Editing a minibinder against the ribonuclease P protein component

A tyrosine on a helix of the ribonuclease P protein component marks the middle of the site examined here. With a nearby valine and isoleucine it forms a nonpolar patch, bordered by positively charged arginines and lysines. A 65-residue helical minibinder was modelled against this surface. Every structure, and every gain, loss or tie described below, was estimated by computation and not measured.

Target sequence: MLAGAHRITAGDDYKLVVRRGVRIVGPHLVTYLRRNPEKAPARFGFIVAKSIGGAVRRNRVRRRLKAASFALLGSTRPGTDVVIRALPSSTDAPWSILHAELSDALEKFQRTSGPSGAGKNQATIRLDR

Starting binder sequence: QEEERELSEEERKEMKEMMEGIFESMKEDGFVSKRMERQFASLTPKMDENMNEDMFDDFFDLLSQ

A model of the two together, with the target as the first chain:
Amino acid sequence: MLAGAHRITAGDDYKLVVRRGVRIVGPHLVTYLRRNPEKAPARFGFIVAKSIGGAVRRNRVRRRLKAASFALLGSTRPGTDVVIRALPSSTDAPWSILHAELSDALEKFQRTSGPSGAGKNQATIRLDR
Amino acid sequence: QEEERELSEEERKEMKEMMEGIFESMKEDGFVSKRMERQFASLTPKMDENMNEDMFDDFFDLLSQ
């Protein structure tokens, strides 16, 4: 279970990640990432809209994304805020595919943002290449 | 800073879906007060009629109270 210290808890933090973060677009997820050096642990937020399906399906997708985030904590640099938006196709994707897509997004972000983590303007990166 | 422009229909739908999805996730995690629920409920009809960037920003301000 993804602990509360690893959850984004404030609207301002969601706003910063969505508005100012790097956006990485995959076939099942859109991942927004931003360096936040004042917040020591890596933190995750989730966007699962009603277009995904009914409440049971949305809760399942959210749980699977939380589990994937928990599995990737060890490879996520501290001071990283991550917001994961589920696309409709995510409801039918295997867990391993969602996990791999999130892992790829984290890897690309950590490679392109550099060690200093200086804030960059909004950018969009596509994973399907 | 931000360049002001009219939102496309697709962009309006995306913003609405993000607001709803963020709110539900925060509510499930216990970060939403009754005041926040009332304020979001009052925003919902306006989202369906006339989504804009100011409303998106107001949503995040609502969640930061």

At the start, the binder's first helix laid M18, I22 and M26 across the patch around target Y14, V18 and I47, and its third helix added F60. Acidic binder residues, including E14, E28, D29 and D57, paired with the basic rim. Each candidate was made from the best design so far, called the parent, and compared with it. Edits always refer to binder positions.

The first candidate carried F31N, and was predicted to bind about as well as the parent. Binder F31 lay in a loop against target T9, and the smaller, polar asparagine still rested there. Elsewhere, hydrogen bonds from binder S25 to target R62 and from binder S64 to the backbone of target D12 disappeared. The tie suggested that this loop contact did not need an aromatic ring. The parent was kept.

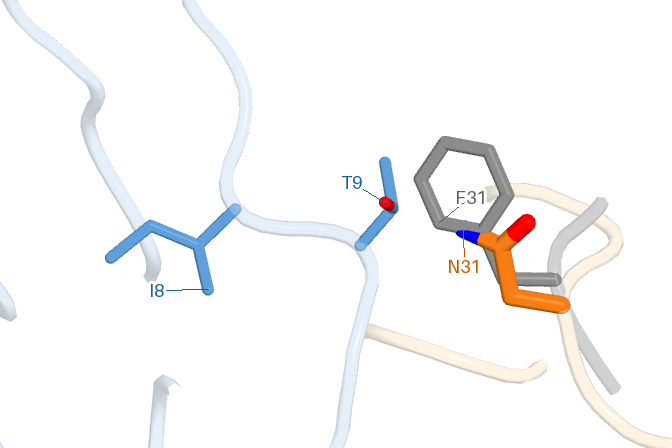
F31N beside target I8 and T9, with the old side chain in gray, the new one in orange and target residues in blue. Dashes in these pictures mark polar contacts in a single prediction; only those that persist from model to model count as bonds in the text.

According to the model, E14Q+E28D+L63H likely diminished binding. In the first helix, binder E14 had formed salt bridges with target R23 and R85, whereas neutral glutamine only grazed R85. The shorter D28 kept its bridge to target R62 and added one to K66. In the third helix, histidine gave up most of binder L63's packing on target G11. The lost charge pairs were a plausible cause, though the edits could not be judged separately. None was retained.

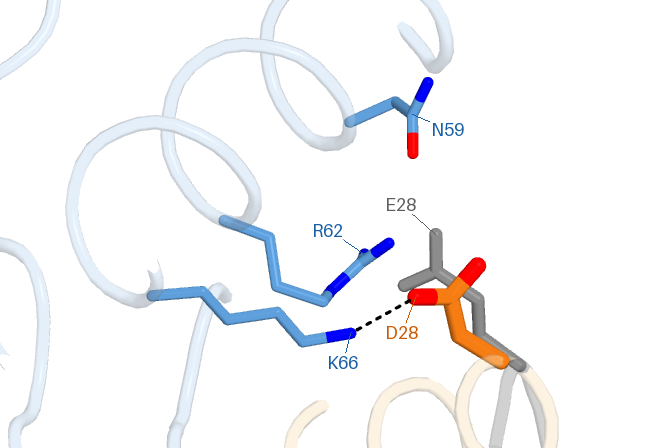
E28D with target N59, R62 and K66.

With R12K+M18I+F31M on the binder, predicted binding went up relative to the parent. Binder position 12 had no lasting contact before or after, and M31 leaned on target T9 as phenylalanine had. Binder I18 kept methionine's packing on target V18 and I47 but no longer reached Y32. Meanwhile, binder E14 gained a hydrogen bond to that tyrosine, E17 gained a salt bridge to target R85, and M26 met target G11, while E24 lost its bridges to target R58 and R62. The more compact isoleucine may have let its neighbors settle, but no edit could be credited alone. This candidate became the parent.

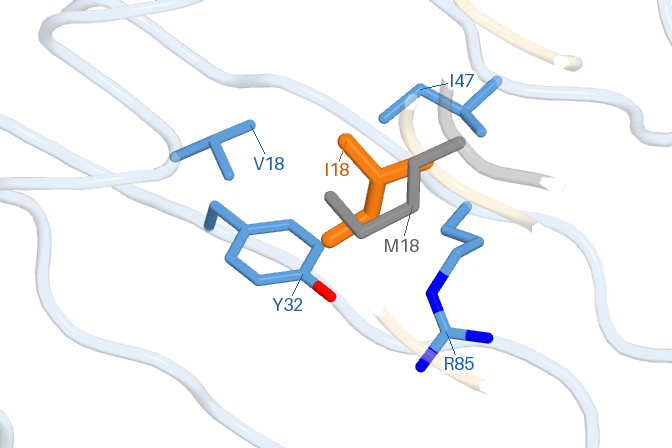
M18I among target V18, Y32, I47 and R85.

For the I22R candidate, the computed verdict was a severely impaired binder. Binder I22 had sat in the middle of the first helix, against target Y14 and I47. Arginine still touched Y14 but left I47, reaching over to target T9 and hydrogen bonding to its backbone. Binder S25 lost its bond to the backbone of target F46, and binder M26 and L63 came away from target G11. A long, charged side chain probably fitted poorly in this nonpolar center, and the new contacts did not make up for it. The edit was dropped.

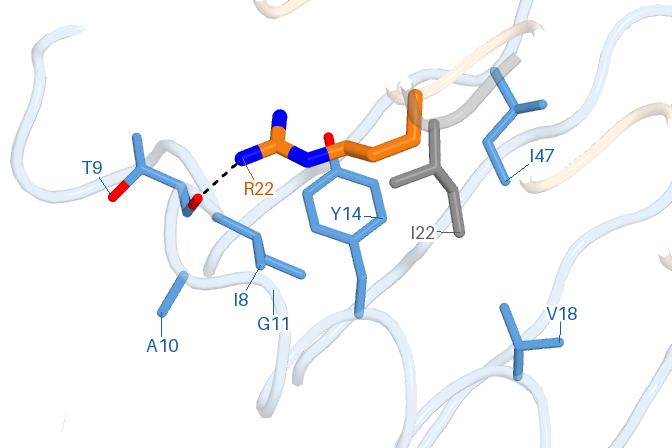
I22R with target T9, Y14, I47 and neighboring residues.

What E11L+F60W did, in the prediction, was boost binding. Neither glutamate nor leucine at binder position 11 held on to the target. In the third helix, binder F60 had packed on target Y14 and K15, and tryptophan extended that coverage to V18 and R19. Its broad ring can lie across both nonpolar residues and the hydrocarbon stems of basic ones. That made it the likelier source of the gain, although an indirect contribution from L11 could not be excluded. Both edits passed into the new parent.

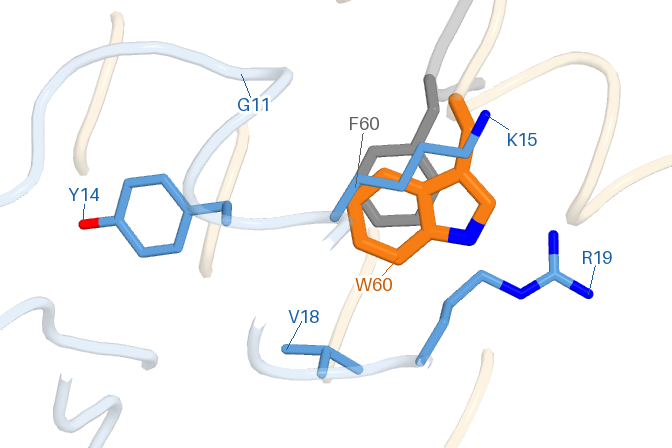
F60W against target G11, Y14, K15, V18 and R19.

I18F likely made the binder much looser than its parent, according to the calculation. Phenylalanine kept the isoleucine's contacts with target V18 and I47 and added Y32 and R85. However, binder W60 lost its packing on target V18 and R19. Because binder positions 18 and 60 both leaned on the same target valine, the bulky ring may have crowded the tryptophan out. Touching more of the target at one position did not guarantee a better interface, and I18 stayed.

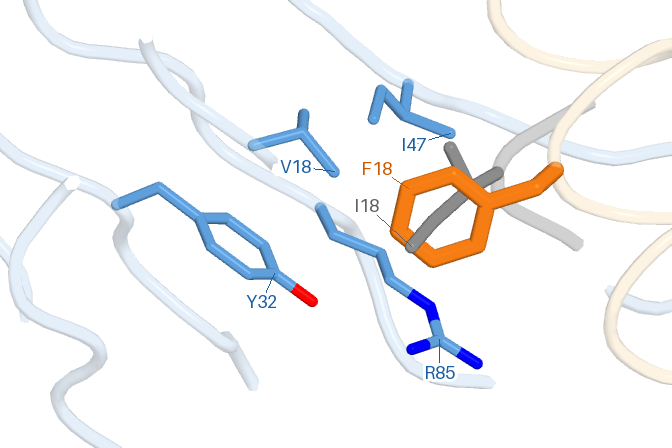
I18F among target V18, Y32, I47 and R85.

Carrying I18D+E20L+E28K, the binder was predicted to bind far worse than the parent. The model could not place it reliably, so only the old contacts offered clues. Aspartate put a charge where binder I18 had met target V18 and I47, and lysine reversed the charge that binder E28 had paired with target R62. Binder E20 had only brushed target A49 and K50. Either of the first two changes could have been costly, and the candidate was discarded.

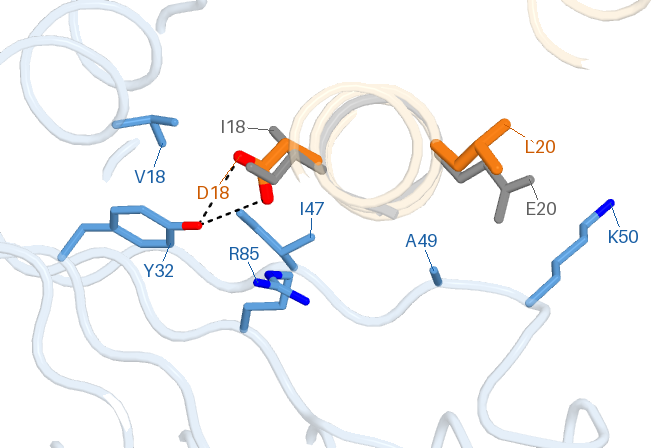
I18D and E20L with target V18, I47, A49, K50 and nearby residues.

The model indicated that I22D+F56L likely weakened binding sharply. Again, no trustworthy arrangement of the complex emerged. Binder F56 had been only in glancing contact with target R19, whereas binder I22 had packed on target Y14 and I47. Suspicion therefore fell mainly on the aspartate, since burying a charge strips away its water. Together with I22R, this suggested that neither sign of charge suited the position. The parent was unchanged.

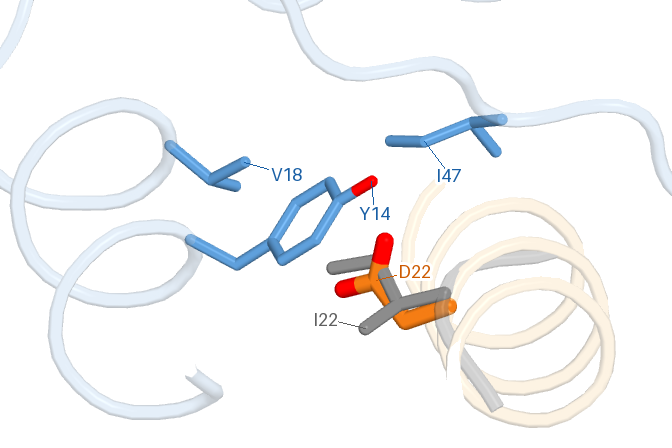
I22D, with the variant laid onto the earlier design's pose, beside target Y14, V18 and I47.

With I18V+M26K+D29S, computed binding fell far below the parent's. The binder's new valine still packed on target V18 and I47, so the visible damage lay farther along the helix. Lysine replaced binder M26's packing on target G11 and Y14 with a hydrogen bond to the T9 backbone. Serine gave up binder D29's salt bridge to target R7 and its contact with T9, from which binder M31 also parted. This end of the interface seemed to have come loose, though the valine's share remained unknown. All three edits were set aside.

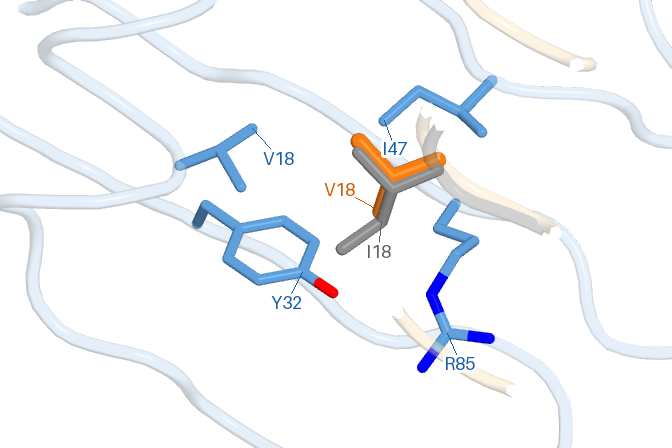
Binder edit I18V among target V18, Y32, I47 and R85.

The E14F+E17K+E28I candidate came out as a greatly impaired binder in the prediction, and it had no dependable bound structure. In the parent, binder E14 had bridged to target R23 and R85, E17 to target R85, and E28 to target R62. The edits removed all of those negative charges and put a positive one near R85. This probably spoiled the charge match with the basic rim, and the parent was retained.

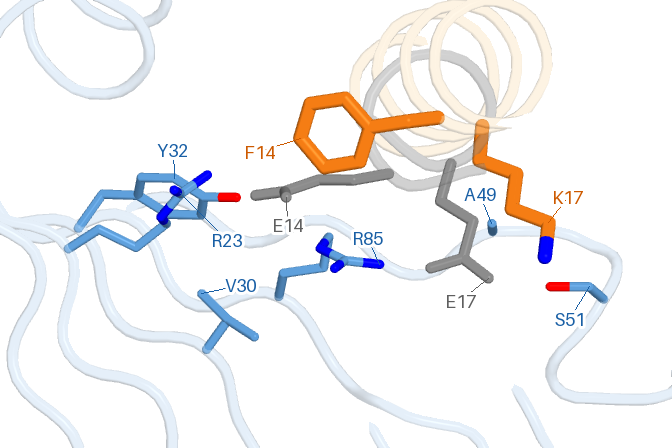
E14F and E17K with target R23, Y32, A49, S51, R85 and their surroundings.

What D57N did was leave predicted binding roughly as it was. In the third helix, binder D57 had formed a salt bridge with target R19, and the similarly sized asparagine made a hydrogen bond to the same arginine. A neutral polar partner apparently sufficed here, so the charges along the rim were not all indispensable. With no clear gain, D57 was kept.

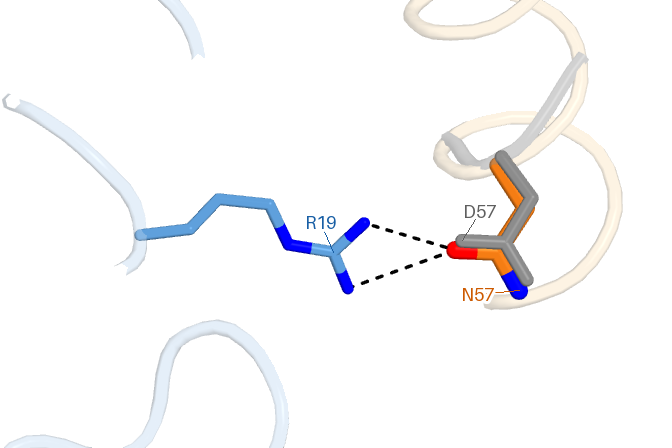
D57N beside target R19.

E28D+F56L likely made for a looser binder than the parent, as modelled. One carbon shorter than glutamate, binder D28 lost the salt bridge to target R62 and only skimmed R62 and K66. Leucine lost binder F56's faint contact with target R19, while binder D57's bridge to R19 and W60's packing on target Y14 also went. Shortened reach may have mattered, but D28 had kept its bridge in an earlier candidate, so the blame could not be assigned. Neither edit was carried forward.

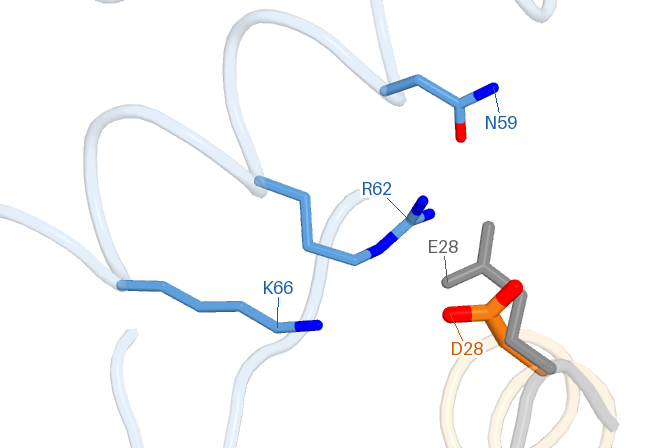
E28D near target N59, R62 and K66.

Carrying E14K alone, the binder was expected to bind far worse than the parent, and the model found no convincing placement for it. Binder E14 had paired with target R23 and R85 and hydrogen bonded to Y32. Lysine would instead face those arginines with a like charge. This single edit showed how sensitive the position was, and it agreed with the setbacks in the candidates containing E14Q and E14F. The glutamate stayed.

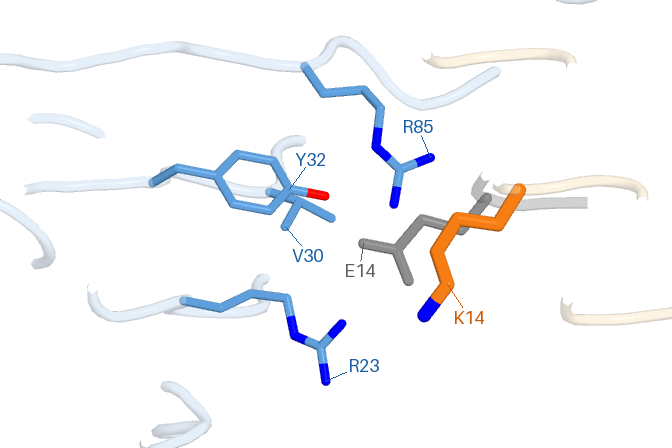
E14K with target R23, V30, Y32 and R85.

By the model's estimate, I18L+D57M likely cut binding substantially. Leucine at binder position 18 kept target V18 but traded I47 for Y32 and R85. Methionine replaced binder D57's salt bridge to target R19 with simple packing, and binder W60 lost target Y14. Leucine branches farther from the backbone than isoleucine and may have fitted less well, but the loss of a polar partner for R19 could also have contributed. The candidate was not adopted.

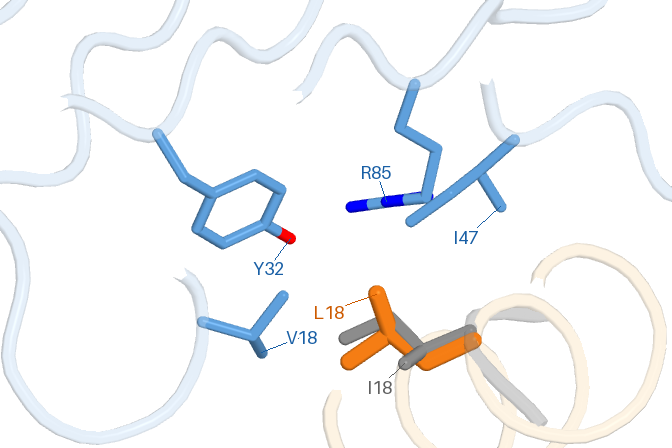
I18L among target V18, Y32, I47 and R85.

With W60Q on the binder, predicted binding dropped steeply against the parent, and the position of the binder became uncertain. Binder W60 had covered target Y14, K15, V18 and R19. A smaller, polar glutamine probably could not replace that broad surface. The result supported a large aromatic side chain as the third helix's anchor, and W60 remained.

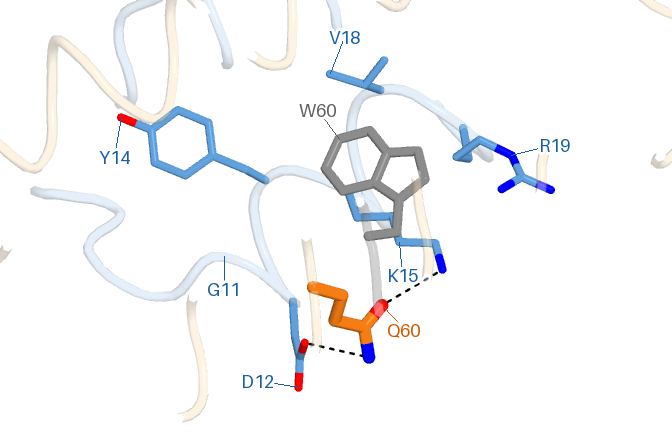
W60Q beside target G11, D12, Y14, K15, V18 and R19.

For the I22V candidate, the computed verdict was an improved binder. Valine kept binder I22's packing on target Y14 and I47, and binder M26, one turn along, gained contact with target A10. Removing a single carbon while keeping a branched, nonpolar side chain may have let the helix sit more snugly. This candidate replaced the parent.

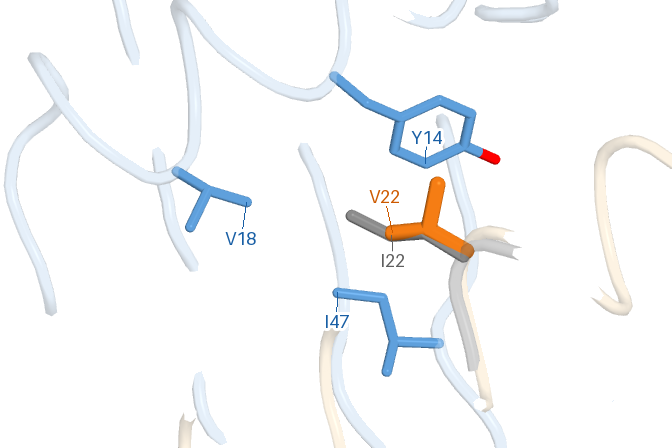
I22V against target Y14, V18 and I47.

The best design overall carried E11L+R12K+M18I+I22V+F31M+F60W. It was predicted to bind far better than the starting design, with a confidently modelled interface.

Final binder sequence: QEEERELSEELKKEMKEIMEGVFESMKEDGMVSKRMERQFASLTPKMDENMNEDMFDDFWDLLSQ

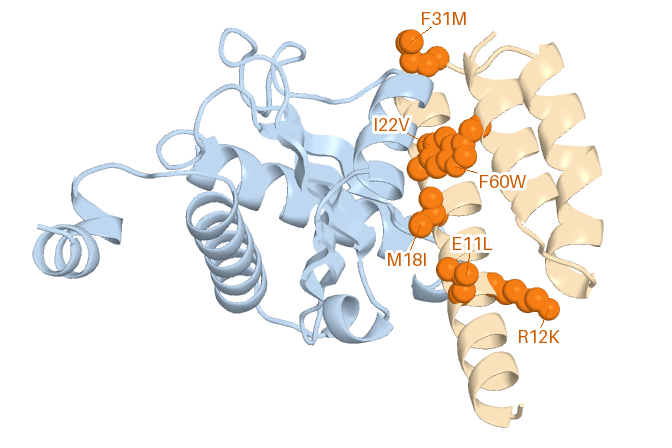
The final complex, with the target in pale blue, the binder in pale orange and the side chains that differ from the start as orange spheres.

Against this target, the predictions favored a closely fitted nonpolar center. At the patch formed by target Y14, V18 and I47, they preferred compact, branched side chains, namely isoleucine at binder position 18 and valine at 22, with a broad tryptophan at 60. Binder M26 continued that surface toward target A10 and G11. Extra bulk at 18, charge in the center and a smaller polar residue at 60 were all choices to avoid.

Around the center, the predictions favored acids facing the target's arginines, most clearly binder E14 at target R23 and R85. Binder E17 at target R85, E28 at target R62 and D29 at target R7 fitted the same pattern, although they were only edited in combinations. Binder position 57 accepted a neutral hydrogen-bonding side chain, and loop position 31 tolerated varied chemistry. Candidates that turned the rim's acids into lysines or nonpolar residues were consistently predicted to bind worse.